User: The target is a restriction endonuclease domain-containing protein from Nostocaceae.

Target sequence: METSKVVTIPNHWTLPKYSLGQRTKQGMIVGVQYCLFENLVVPERDGSWRYAILVSTEDEQVEYISEAGVQLPPEKELRLEIEGEIDFCQRKIENLTQYLEAV

Starting minibinder sequence: SRLARVKRGGLTVDVYNNESLPEGLGDSLAAAFIVDEETSDRIWRRTIKAGIKASLMPGEDGDHYSIIVKKKNLDRLLDIIFSV

Expert: Every structure and outcome here is computed, and none is measured.

User: Does Y16→L in the binder improve or worsen binding to the target?

Expert: It worsens predicted binding. Y16, on the binder's second strand, only grazes target S4, yet with leucine there the binder has no reliably modelled placement. That light contact does not explain the loss. The starting design remains the current lead.

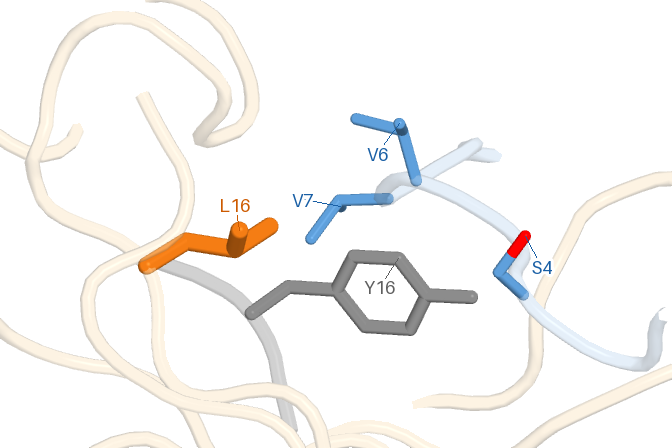
Y16→L near target S4, V6 and V7, with the old side chain gray, the new one orange and target residues blue. Throughout, dashed lines are the polar contacts of just the one model drawn; the discussion ignores those that don't recur across predictions.

User: What does Y16→M do to affinity for the target?

Expert: It sharply reduces predicted affinity, and the binding arrangement again becomes uncertain. Since both leucine and methionine fall short, tyrosine's ring or hydroxyl may supply something that hydrophobicity alone cannot.

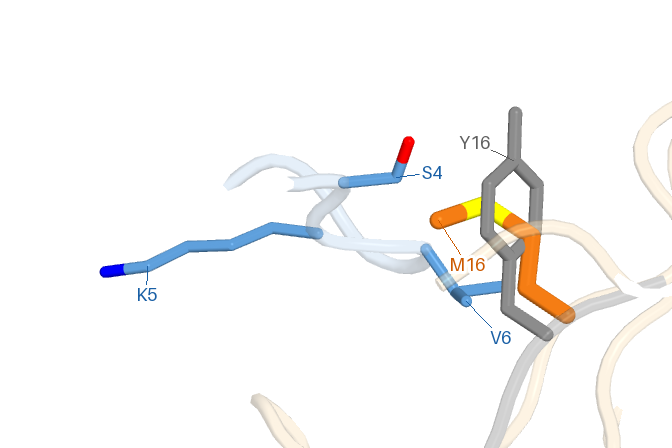
Y16→M, laid onto the earlier design's pose, with target S4, K5 and V6.

User: Would M57→L make the binder better?

Expert: Probably, yes: it is predicted to be far better and becomes the current lead. On the binder's fourth strand, M57 rests against target V7, W13 and W49. Leucine keeps only W49, while binder K53 gains contact with target M28. The branched, less flexible side chain may help the strand settle, though the contacts alone do not explain so large a gain.

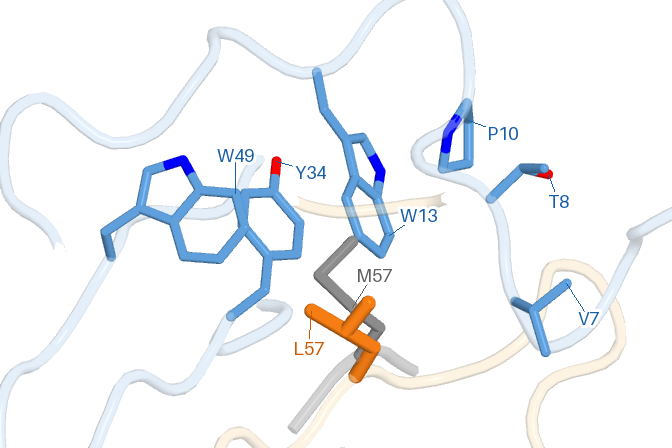
M57→L among target V7, W13, Y34 and W49.

User: Does the K49→Y variant bind more tightly or more loosely than the current lead?

Expert: Much more loosely, by prediction. K49, on the binder's first helix, skims target E60 and V62. Tyrosine sits against V62, but binder R45 loses target Y64 and binder K53 loses target M28. Accommodating the ring seems to cost more than it brings.

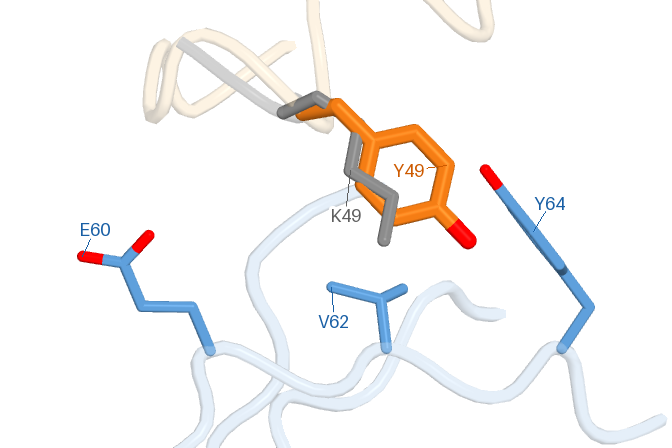
K49→Y beside target E60, V62 and Y64.

User: How's binding affected by S1→Y?

Expert: Negatively, in the prediction. The binder's first residue trades a faint contact with target E2 for an equally faint one with target S4, and binder Y16 loses the packing it has on target V6 in the current lead. The added bulk may disturb that neighborhood.

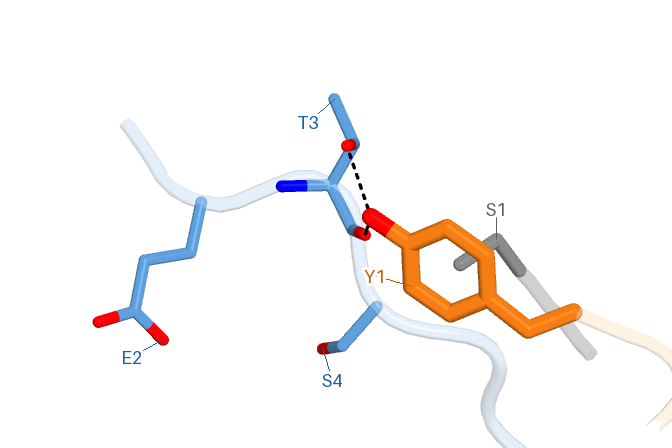
S1→Y near target E2, T3 and S4.

User: Does the N17→I variant enhance binding?

Expert: No, it is expected to reduce binding greatly. N17, on the binder's second strand, only brushes target V7, but isoleucine leaves the complex without a dependable arrangement. Asparagine may support the binder's local shape; its target contact offers little explanation.

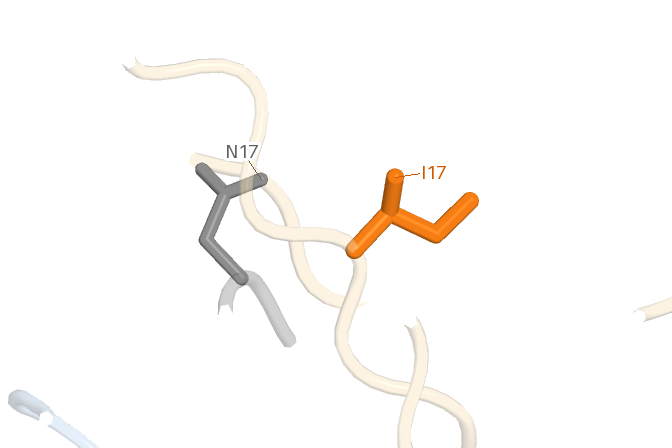
N17→I, with no target residue close enough to be drawn.

User: Can you tell me whether W44→L improves or worsens binding?

Expert: It worsens predicted binding severely. From the binder's first helix, W44 spreads across target G31, V32, Q33, A52 and Y64. With leucine, no convincing docking emerges. Glycine has no side chain and leaves room for a broad ring against the target's sheet, a surface leucine is probably too small to cover.

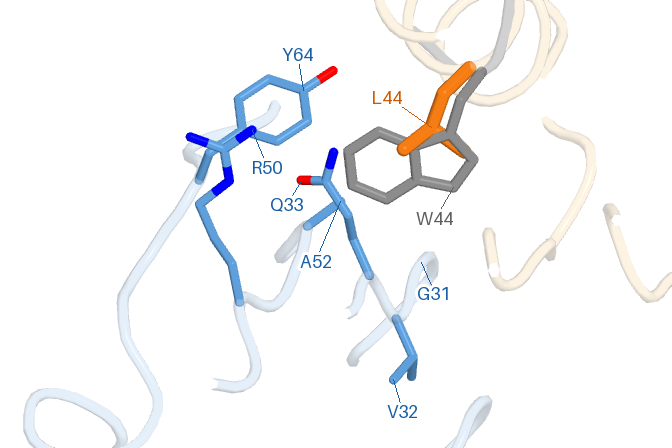
W44→L, laid onto the earlier design's pose, with target G31, V32, Q33, A52 and Y64.

User: What does K49→H do to affinity?

Expert: It lowers predicted affinity. Lysine's light contacts with target E60 and V62 give way to light ones with V62 and Y64, the binder shifts, and its Y16 comes off target V6. Both rings tried here do worse, suggesting that lysine's flexibility, or its charge near target E60, suits the site.

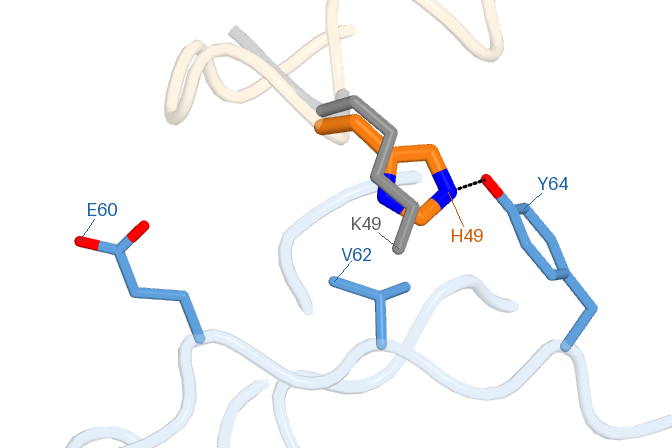
K49→H beside target E60, V62 and Y64.

User: Would S20→F make the binder better?

Expert: Probably not; it is modelled as far worse. In a binder loop, S20 hydrogen-bonds to the backbone of target V7 and lies against T8. Phenylalanine meets target I9 instead, the binder moves, and its K53 loses target M28. The new hydrophobic contact apparently cannot replace a well-placed hydrogen bond.

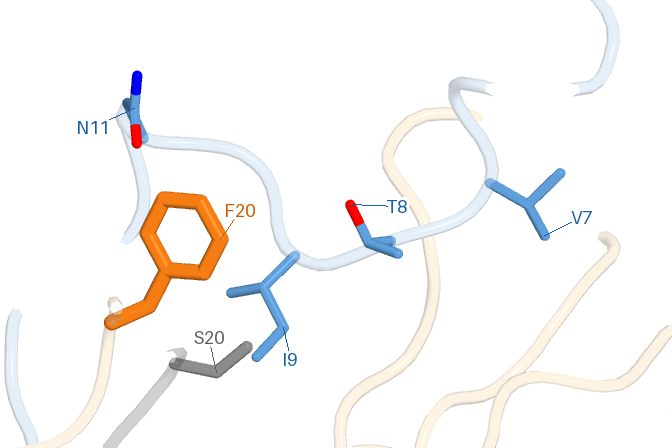
S20→F near target V7, T8, I9 and N11.

User: Does the E19→Q variant bind more tightly or more loosely than the current lead?

Expert: Neither; it is predicted to bind about as well and is not kept. Binder loop residue E19 hardly reaches target V7, whereas glutamine leans on target V6. Removing the charge and adding that contact bring no evident net benefit.

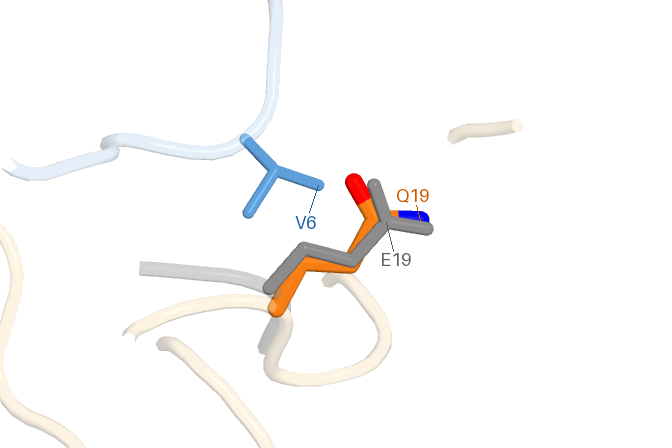
E19→Q beside target V6.

User: How's binding affected by S1→M?

Expert: It isn't, really, according to the prediction, so serine stays. The faint contact with target E2 disappears, and methionine finds no lasting partner. As with tyrosine, a larger side chain at this terminus gains no firm contact.

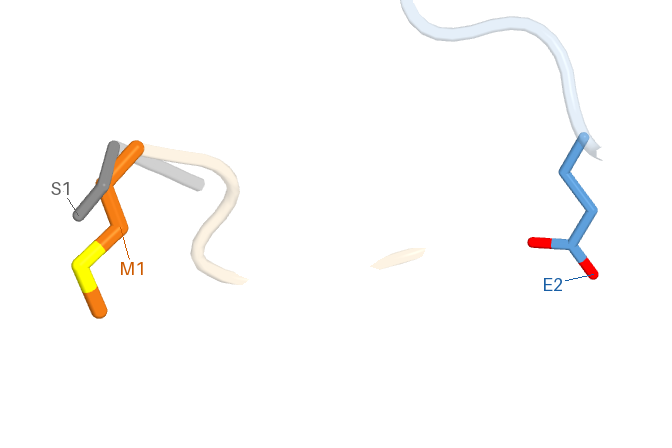
S1→M near target E2.

User: Does the P58→W variant enhance binding?

Expert: No, computed binding falls steeply. P58, on the binder's fourth strand, nestles against target W13, Y34 and L36. With tryptophan, the binder cannot be placed with confidence. Compact proline sits well against aromatic rings, and a much larger residue probably crowds them.

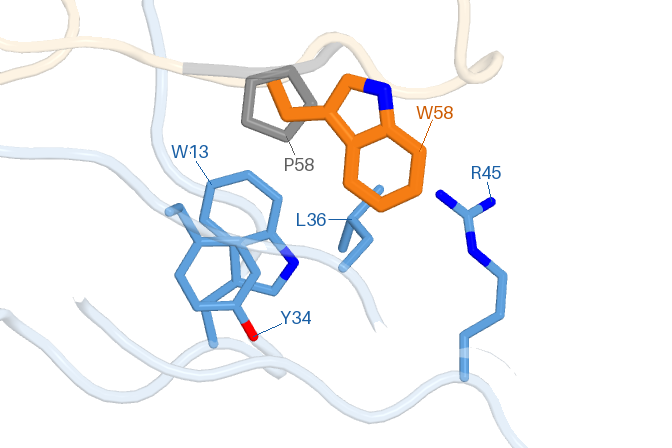
P58→W, laid onto the earlier design's pose, with target W13, Y34, L36 and R45.

User: Does R45→L improve or worsen binding?

Expert: It makes predicted binding much worse. R45, on the binder's first helix, lies against target Y64 and close to the like charge of target R50. Leucine would remove that repulsion, yet it yields no trustworthy complex. Arginine's long reach and flat end against the tyrosine may outweigh the charge penalty.

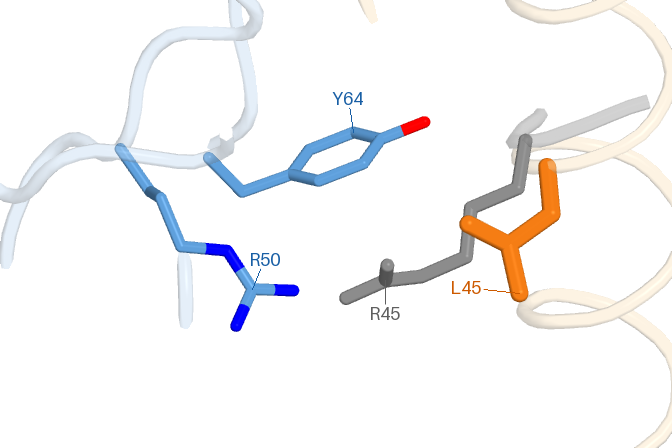
R45→L, laid onto the earlier design's pose, with target R50 and Y64.

User: What does E37→I do to affinity?

Expert: It greatly reduces expected affinity. E37, early in the binder's first helix, grazes target L36, while isoleucine grazes target L20 in a shifted complex. Binder Y16 loses target V6, and binder I48 loses target A52. The damage seems to come from repositioning the binder, since glutamate's own contact is marginal.

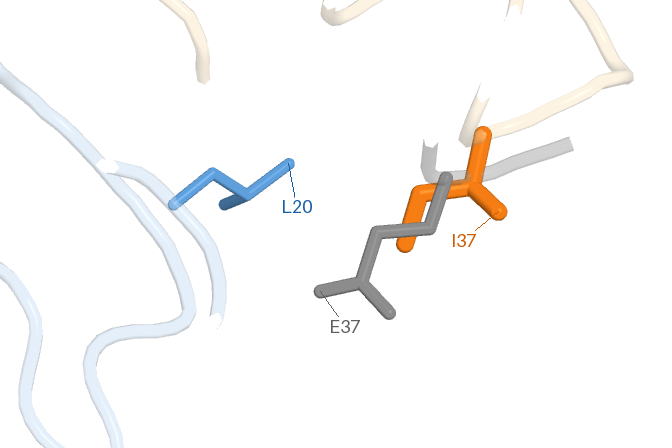
E37→I, with the old binder laid onto the new pose, near target L20.

User: Would S55→V make the binder better?

Expert: Probably, yes. It is predicted to be better and joins M57→L in the current lead. On the binder's fourth strand, serine contacts target V32, while valine reaches both V32 and L20. Elsewhere, binder D14 gains a hydrogen bond to target S4, and binder I34 settles against target E2 and S4. Valine favors strands and matches its hydrophobic neighbors, which plausibly explains the gain.

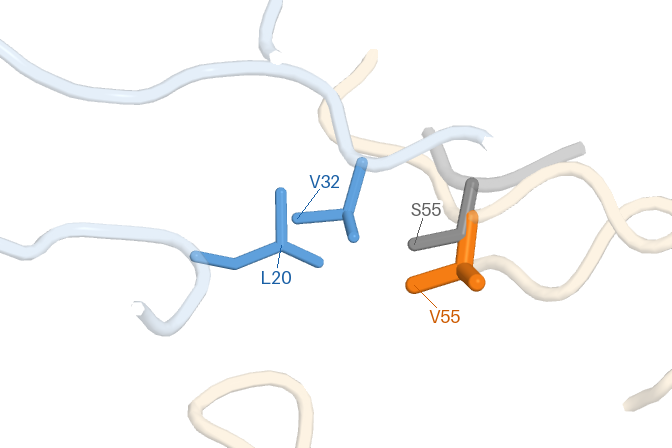
S55→V beside target L20 and V32.

User: Does the E23→F variant bind more tightly or more loosely than the current lead?

Expert: More tightly, by prediction, and it becomes the current lead. Binder loop residue E23 only brushes target L20. Phenylalanine tucks against target I9, P16, V32 and W49, and its backbone hydrogen-bonds to that of L20. Binder K53 also picks up target L20 as binder V55 lets go of it. This nonpolar patch likely suits an aromatic ring better than a charged carboxylate.

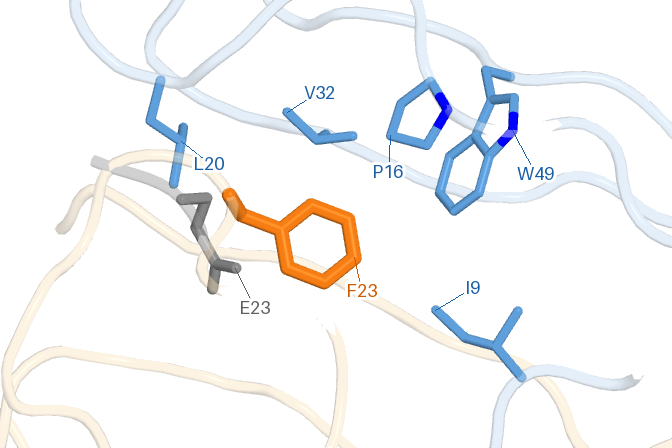
E23→F among target I9, P16, L20, V32 and W49.

User: How's binding affected by E60→W in the binder?

Expert: Negatively, in the prediction, so the current lead stands. This loop glutamate lightly touches target P10, H12, P43 and R45, whereas tryptophan holds no stable contact. Binder L21 gains target V7, but binder D14 loses its hydrogen bond to target S4, and binder S66 loses both its packing against target V7 and its hydrogen bond to that residue's backbone. Those losses probably outweigh the gain.

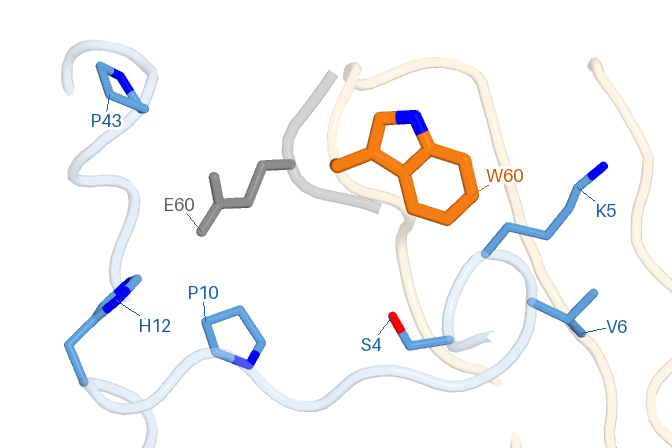
E60→W with target S4, K5, V6, P10, H12 and P43.

User: Which design is best overall?

Expert: The E23→F/S55→V/M57→L design, which is predicted to bind far better than the start and has a confidently modelled interface.

Its sequence: SRLARVKRGGLTVDVYNNESLPFGLGDSLAAAFIVDEETSDRIWRRTIKAGIKAVLLPGEDGDHYSIIVKKKNLDRLLDIIFSV

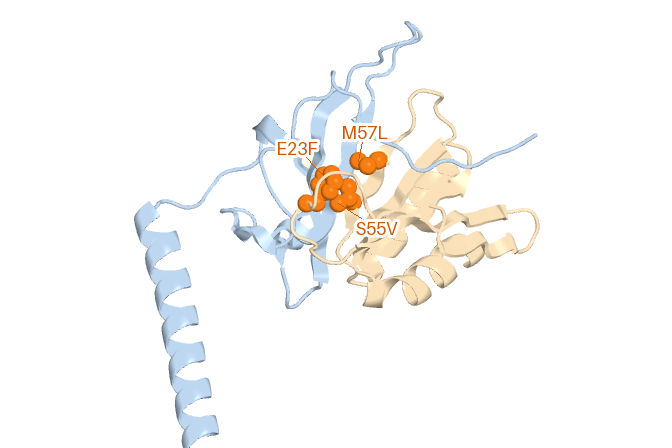
The whole final complex, with the target pale blue, the binder pale orange and the side chains of E23→F/S55→V/M57→L as orange spheres.

User: What does this target want from a binder?

Expert: The predictions favor strand pairing surrounded by hydrophobic packing. Binder A54 and L56 form backbone hydrogen bonds along target V30, V32 and Y34. Around them, modest nonpolar side chains do best: V55 against target V32, L57 against target V7, I9 and W49 in the final complex, and P58 against target W13, Y34 and L36.

On the binder's helix, they favor a broad aromatic W44 over target G31, V32 and Q33, and a long R45 against target Y64, with I48 covering target V30, A52 and V62. In the binder's loop, they favor aromatic F23 in the patch around target I9, P16 and W49, and small, polar S20. Binder D14, H64 and S66 hydrogen-bond to the target's N-terminal stretch, where binder Y16 also packs.

The predictions argue against rings at binder positions 1, 20, 49, 58 and 60, against leucine at 44 or 45, and against aliphatic replacements for Y16, N17 or E37. A residue that scarcely meets the target is not necessarily free to change, and added hydrophobicity is favored where it fits a nonpolar surface while leaving the surrounding interface largely intact.